How does a small helical protein hold on to a surface where oily and charged side chains lie side by side? The site here, on a tetratricopeptide repeat protein from Bacteroidales, mixes leucines and aromatic rings with acidic and basic groups, and an 84-residue minibinder has to accommodate them all. Every structure and effect described here comes from comparing computed models of the interface, with nothing measured.

Target sequence: MNAPEAIKLLSDYIARNPEDDEAYTLRGLKHFGNGQRALAINDYLEAIRINPESRARLALKSANEILDFYNKDLFNP

Starting binder: MSAFEELENELEKVKDEYVESDEDFDEAMVKVNSKMKPIVKKFLKKLKKSGKSSPLEEKKAKGLMIDVLMKFMEEKLERKFSSQ

Backbone model:
Amino acid sequence: MNAPEAIKLLSDYIARNPEDDEAYTLRGLKHFGNGQRALAINDYLEAIRINPESRARLALKSANEILDFYNKDLFNP
Amino acid sequence: MSAFEELENELEKVKDEYVESDEDFDEAMVKVNSKMKPIVKKFLKKLKKSGKSSPLEEKKAKGLMIDVLMKFMEEKLERKFSSQ
Repeated sequence: MNAPEAIKLLSDYIARNPEDDEAYTLRGLKHFGNGQRALAINDYLEAIRINPESRARLALKSANEILDFYNKDLFNP
Repeated sequence: MSAFEELENELEKVKDEYVESDEDFDEAMVKVNSKMKPIVKKFLKKLKKSGKSSPLEEKKAKGLMIDVLMKFMEEKLERKFSSQ
């Protein structure tokens, strides 16, 4: 299943289960892997809002570290 | 195969092992981290010995590990989520 298909299925699931922080975490991970970084961050933040101890905290930390690496290196080759 | 491709393959083997394991997300995450860190350290030591080490290569190797960790989180959650 490709990322857009998985995101669609997760979005349908979230519509039925809007307080499941792990579903938002997974959709954020799919978005990040699909290059949709802003959407990924938004999903991680929603998961953390729902559950302050969400595993999305780890995903968000990792995403920020990757973005810091690429932004620094791209502007200073 | 480039050295970074070999590093990625090695890290992905660890990822796949713990995605497939019966361990829960938190247990598997700890083990994945503990196994990947020595692999990256050994790789960087090897680059230093060959005179190919720099801050850029170090950041690239660490970034690659984090990329694989994010793939681990995605795949481990997806398996757990699909079983619901």

Each candidate carries one or more swaps in the binder and is compared with the parent sequence, the best design up to that point.

What happens with K62M and K80Y? Binder K62 grazes target F69, while K80 forms a salt bridge with target E22 and lies near the like charge of R55. Predicted binding is much weaker, and the candidate has no reliable placement on the target. Losing the bridge may outweigh any relief from repulsion, though either swap could be responsible.

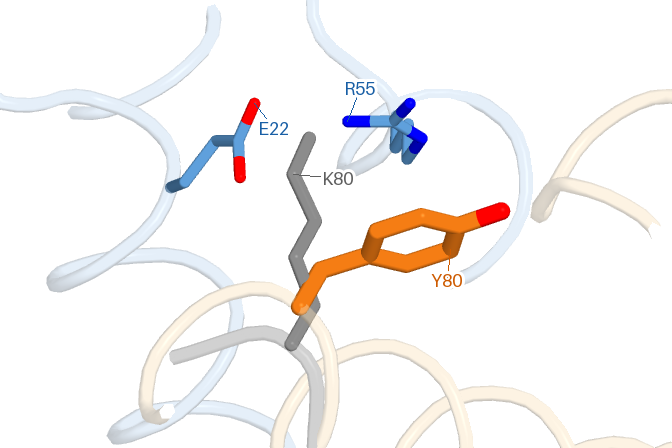
K80Y beside target E22 and R55, with the old side chain in gray, the new one in orange and target residues in blue. These views use one predicted model apiece and draw its polar contacts as dashes; the discussion ignores those that don't recur across predictions.

What does D26N do to a binder aspartate that forms a salt bridge with target R55? Predicted affinity is lower. The asparagine still rests against R55, and binder K80 gains a bridge to target D20, but the charge pair with R55 is gone. Since the two side chains are similar in size, the negative charge is probably what matters.

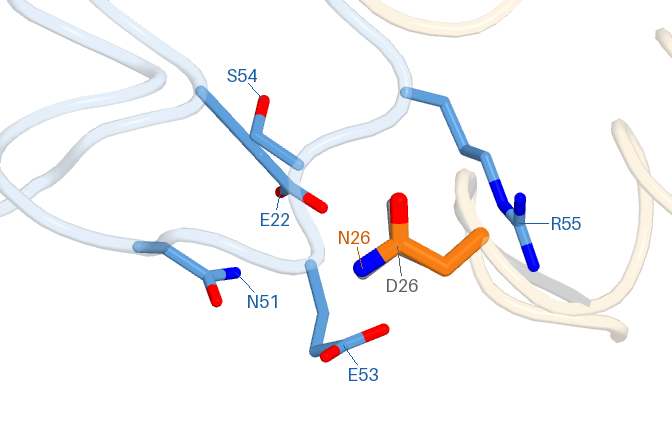
D26N near target E22, S54 and R55, with the old binder laid onto the new pose.

How do K15V, F25M and M73L fare together? Binder K15 has no lasting contact, F25 lies against target R55, and M73 sits on target L29, L58 and A59. The candidate underperforms badly in silico. The binder shifts: M25 only brushes target E22, L73 meets L29 and R55, and binder M70 loses target F32. Removing the ring from beside the arginine may contribute, but no swap is isolated.

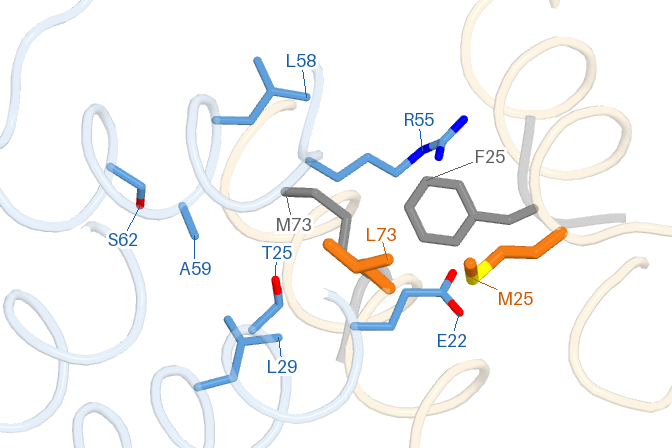
M73L and F25M among target E22, L29, R55, L58 and A59.

What about E78A with F81V? Binder E78 leans on target L26 and pairs with K30, and F81 covers target Y13, A23 and L26. Predicted binding is far weaker, with no trustworthy docking arrangement. Both replacements are shorter, so they plausibly leave L26 exposed, and alanine offers the lysine no countercharge.

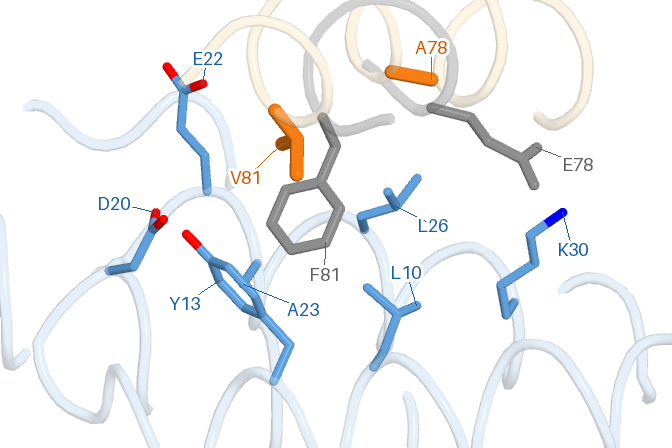
F81V and E78A near target Y13, A23, L26 and K30.

Where do F25D, K59L and E78L lead? Binder F25 touches target R55, K59 rests on target F69 near the positive K72, and E78 contacts target L26 and K30. Predicted affinity is much lower, and the position of the binder becomes uncertain. Leucine could suit L26 but cannot form a salt bridge with K30, one possible cause alongside the lost ring at position 25.

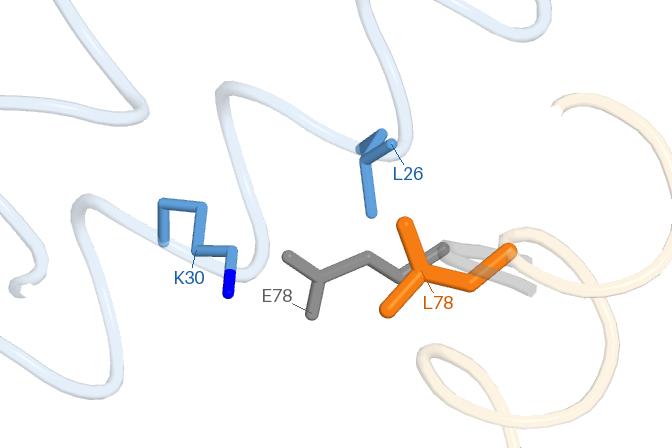
E78L next to target L26 and K30.

What if M73L is paired with F81M? The binder's methionine lies on target L29, L58 and A59, and its phenylalanine on target Y13, A23 and L26. This candidate underperforms by a wide margin in silico and yields no dependable complex. Both positions stay hydrophobic, so shape may be the issue, although the old contacts do not reveal at which one.

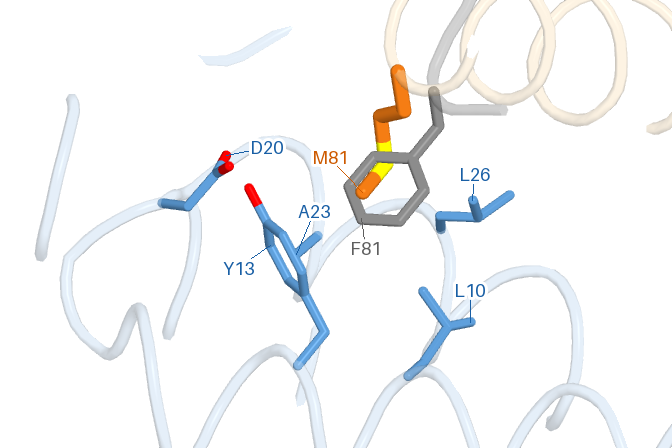
F81M facing target Y13, A23 and L26.

How does the binder respond to M73L, E78A and F81A? These replace its contacts with the target's L29, L58 and A59, its bridge to K30, and its ring over Y13, A23 and L26. Predicted binding is again much weaker, and no clear binding mode emerges. The alanines strip bulk and charge from the end of the third helix, which seems a sufficient explanation.

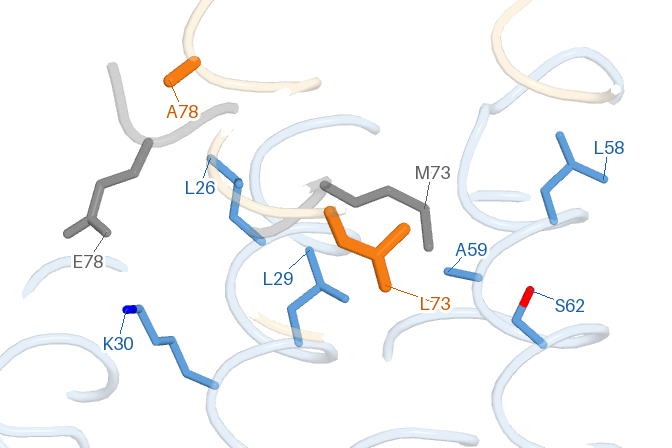
M73L and E78A near target L26, L29, K30, L58 and A59.

What does F81R do alone, in place of the ring on target Y13, A23 and L26? Predicted affinity is far lower, and the binder cannot be placed with confidence. This change belongs to position 81 alone. The patch is largely nonpolar, and covering it with a charged group probably costs too much, even with acidic target residues nearby.

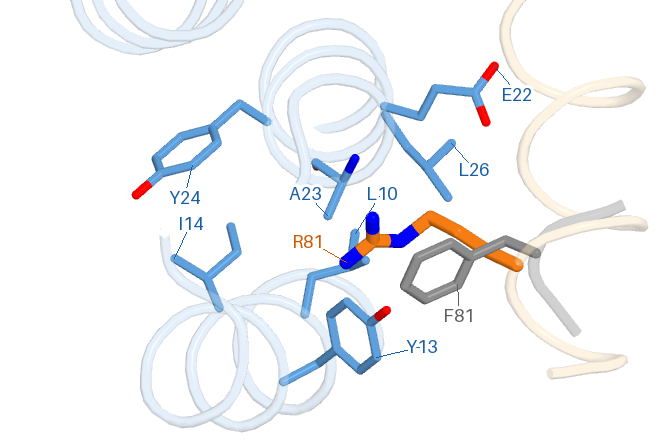
F81R near target Y13, E22, A23 and L26, with the variant laid onto the earlier design's pose.

What comes of D26P, L77A and E78D? Binder D26 pairs with target R55, L77 sits on target T25, and E78 reaches target L26 and K30. The candidate heavily underperforms in silico, leaving its docking unresolved. Proline removes a charge and can distort the second helix, alanine covers less surface, and aspartate has less reach. Any of these could contribute.

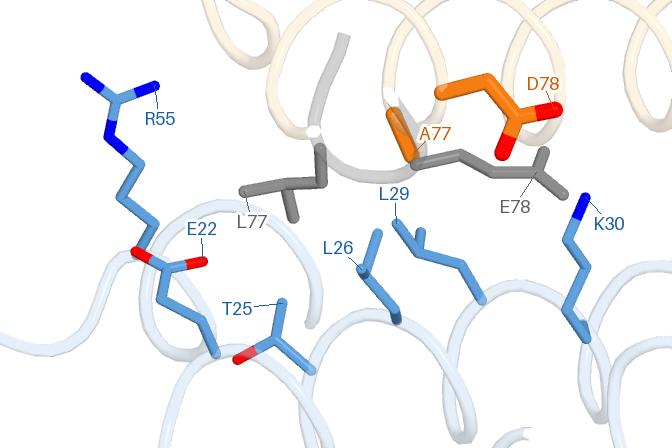
L77A and E78D near target T25, L26, L29 and K30.

What is the effect of K59R with F81Y? Binder K59 lies on target F69 close to K72, and F81 covers target Y13, A23 and L26. Predicted binding is stronger, and this becomes the parent sequence. R59 stays on F69 without the close approach to K72. Y81 keeps the ring's contacts, adds E22, and hydrogen bonds to target D20 and the backbone of A23. Adding polar contacts while keeping the packing may help, though the swaps share the credit.

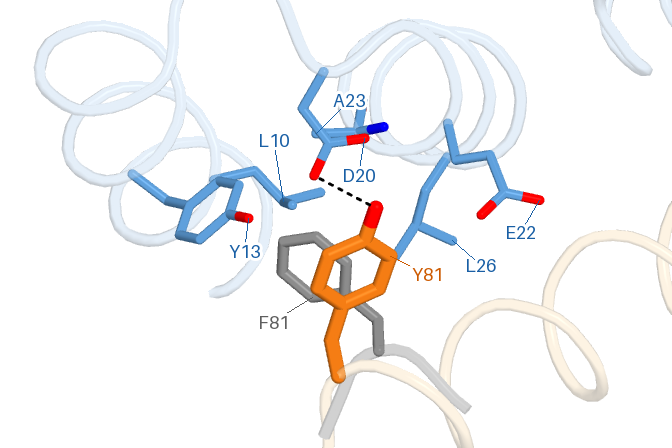
F81Y among target Y13, D20, E22, A23 and L26.

What does G63A change, where the binder's glycine only skims target I66 and F69? The candidate outperforms the parent sequence in silico, and the swap is kept. The new methyl group rests on F69, and binder K60 now meets that ring as K62 leaves it. Alanine probably fills a small gap, and it also favors a helix more than glycine does.

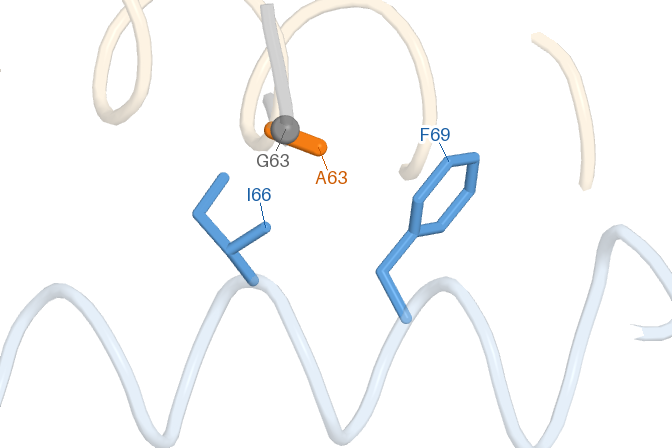
G63A beside target I66 and F69.

How do I66G, M73L and Y81L work out? Binder I66 contacts target S62, E65 and I66, and M73 lies on target L29, L58 and A59. Y81 covers target Y13, A23 and L26 and makes its hydrogen bonds. Predicted affinity is higher, and all three swaps carry forward.

G66 makes only faint contact, L73 keeps L58 and A59, and L81 keeps A23 and L26. Elsewhere, binder M29 gains target R55, binder A63 gains target I66, and binder M70 gains target Y44. Removing bulk may let the helix settle differently, but the contacts do not fully explain the gain. Evidently the tyrosine's hydrogen bonds are dispensable here, and the earlier outcomes with M73L depend on its company.

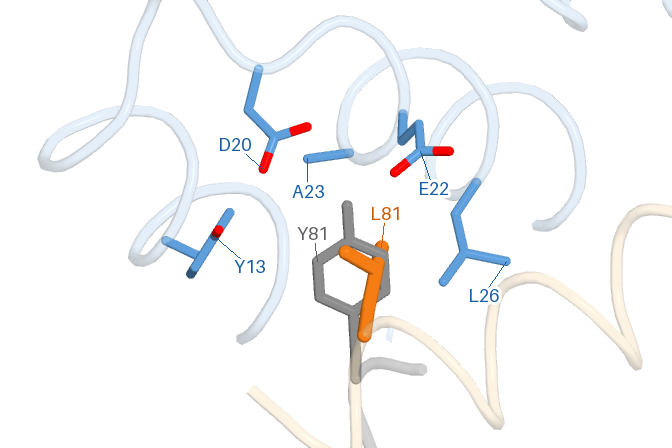
Y81L near target Y13, D20, A23 and L26.

What follows from L56I, L77A and E78V? Binder L56 touches target D73, L77 spans target E22, T25 and L26, and E78 lies along target L26 and bridges to K30. Predicted binding is far weaker, with no credible model of the complex. Lost packing and a lost charge are likely causes, and isoleucine and valine also suit helices less well than the residues they replace.

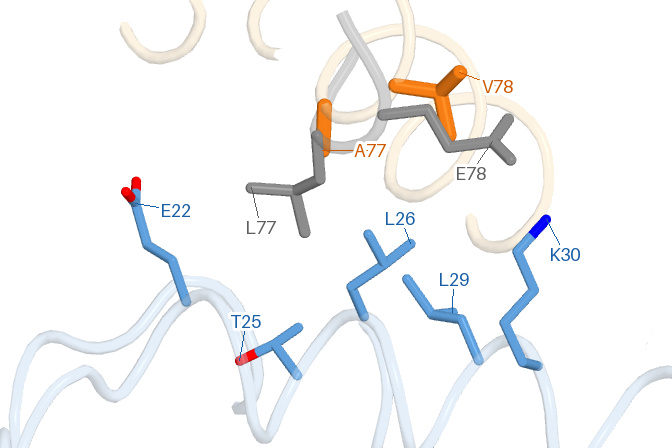
L77A and E78V near target E22, T25, L26 and K30, with the variant laid onto the earlier design's pose.

And K62R, E74P and L77I? Binder K62 just reaches target E65, E74 rests on target L29 and pairs with K30, and L77 covers target E22, T25 and L26. The candidate underperforms sharply in silico, and its orientation is uncertain. Proline is the leading suspect, since it removes a salt bridge and interrupts backbone hydrogen bonding in the main contact helix, but it is not tested alone.

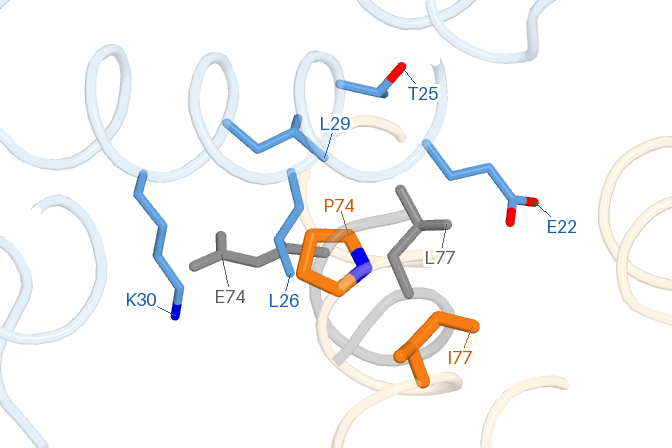
L77I and E74P near target T25, L26, L29 and K30, with the variant laid onto the earlier design's pose.

What do M70L and E74D bring? Binder M70 nestles among target L29, F32, Y44, S62 and A63, and E74 lies along target L29 and K30, pairing with the lysine. Predicted affinity is much lower. L70 trades Y44 and A63 for target A59 and I66. D74 keeps the salt bridge but no longer packs against K30, and binder E78 loses its packing on L26 and K30. The shorter acid may hold the lysine in a less useful position.

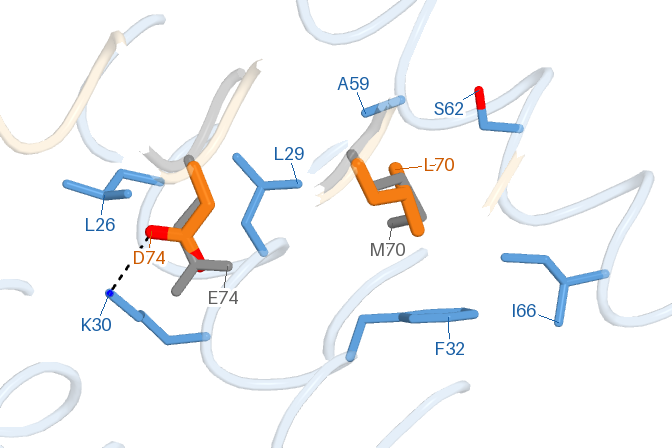
M70L and E74D among target L26, L29, K30, F32 and I66.

What does L77D do to the binder's contact with target E22, T25 and L26? Predicted binding is much weaker, and no convincing bound arrangement remains. Aspartate puts a negative charge beside E22 and withdraws hydrophobic cover from T25 and L26, so repulsion and the cost of burying a charge probably act together.

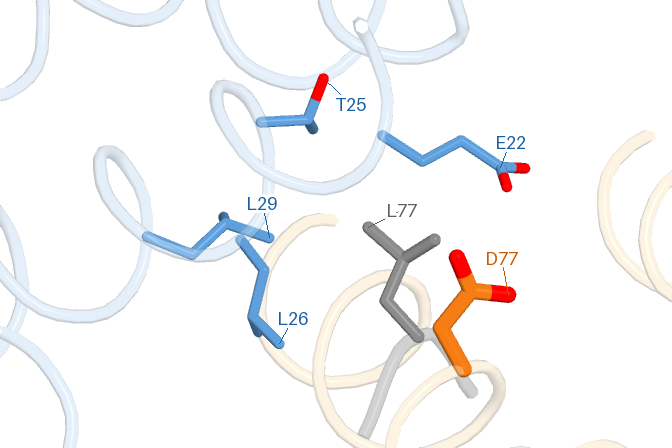
L77D near target E22, T25 and L26, with the variant laid onto the earlier design's pose.

How does L69I combine with M70L? Binder L69 is in glancing contact with target L58 and S62, while M70 meets target L29, F32, Y44, S62 and A63. Predicted affinity is about the same, so the parent sequence stands. I69 settles on L58, and L70 again exchanges Y44 and A63 for A59 and I66. Leucine seems acceptable at position 70, which points to E74D as the likelier cause of the earlier loss.

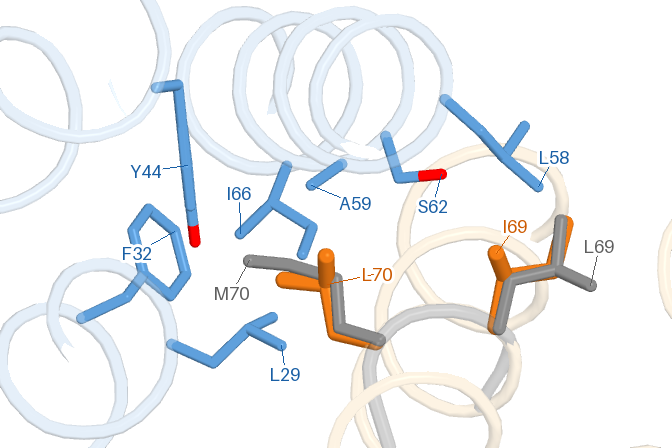
M70L and L69I near target L29, F32, Y44, L58 and I66.

What happens with M29E and S53L? Binder M29 lies against target R55 and L58, whereas S53 sits in a loop with no persistent target contact. The candidate outperforms in silico and becomes the parent sequence. E29 forms a salt bridge with R55 while still touching L58, and binder L73 and L77 now also meet R55. L53 stays clear of the target, so the new charge pair is the likelier source of the gain, though it is not isolated.

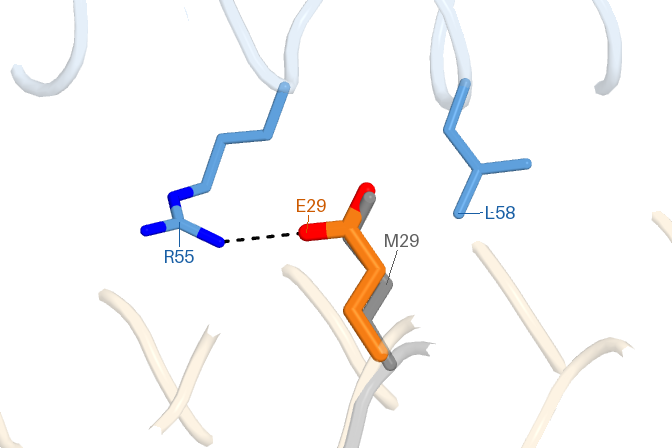
M29E beside target R55 and L58.

What do D16E, K60R and M70L do together? Binder D16 makes no regular target contact, K60 lies on target F69, and M70 sits among target L29, F32, Y44, S62 and A63. Predicted binding is essentially unchanged, and the swaps are not kept. E16 remains off the interface, R60 stays on F69, and L70 makes the same exchange as before. These conservative replacements appear to do much the same job as the originals.

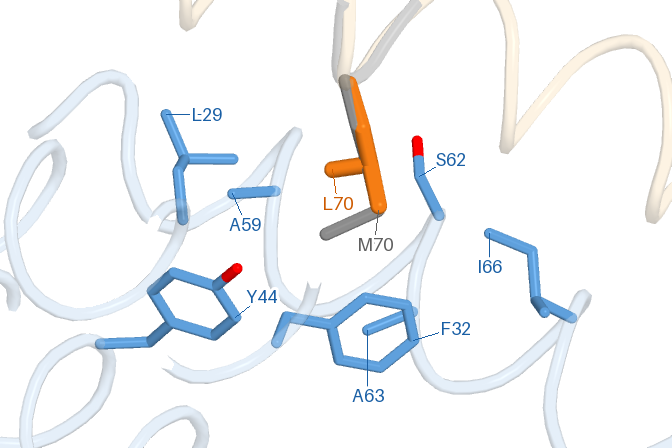
M70L among target L29, F32, Y44, A59, S62 and I66.

The best design overall carries M29E, S53L, K59R, G63A, I66G, M73L and F81L relative to the start. Its predicted binding is far stronger than the starting binder's, and its interface is modelled with confidence.

Final binder: MSAFEELENELEKVKDEYVESDEDFDEAEVKVNSKMKPIVKKFLKKLKKSGKLSPLEERKAKALMGDVLMKFLEEKLERKLSSQ

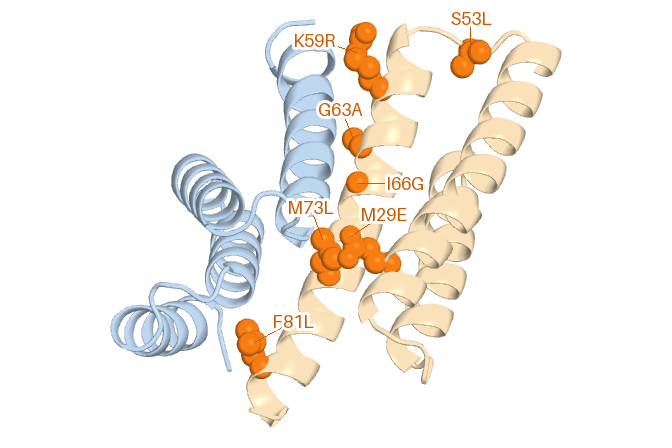
The whole final complex, with the target in pale blue, the binder in pale orange and the side chains that differ from the start as orange spheres.

So what does this target want from a binder? The predictions favor a hydrophobic stripe along the third helix: methionine or leucine at position 70 against target L29 and F32, leucine at 73 on L58 and A59, leucine at 77 on T25 and L26, and an uncharged, fairly large residue at 81 on A23 and L26. Phenylalanine, tyrosine and leucine each serve at 81 in some parent sequence. Toward the start of that helix, they favor alanine at 63 against target I66 and F69, with long basic side chains at 59 and 60 lying on that ring. Position 66 can be as small as glycine in the right company.

Around this stripe, the predictions favor matched charges. Binder D26 and E29 pair with target R55, with F25 alongside, and binder E74 and E78 pair with target K30. Binder K80 meets target E22, and binder R59 meets target D73. The clearest things to avoid are aspartate at 77, arginine at 81 and loss of the charge at 26. Evidence from combined swaps also argues against shortening or neutralizing the glutamates at 74 and 78, trimming 77 or 81 to alanine, and putting proline into a contact helix.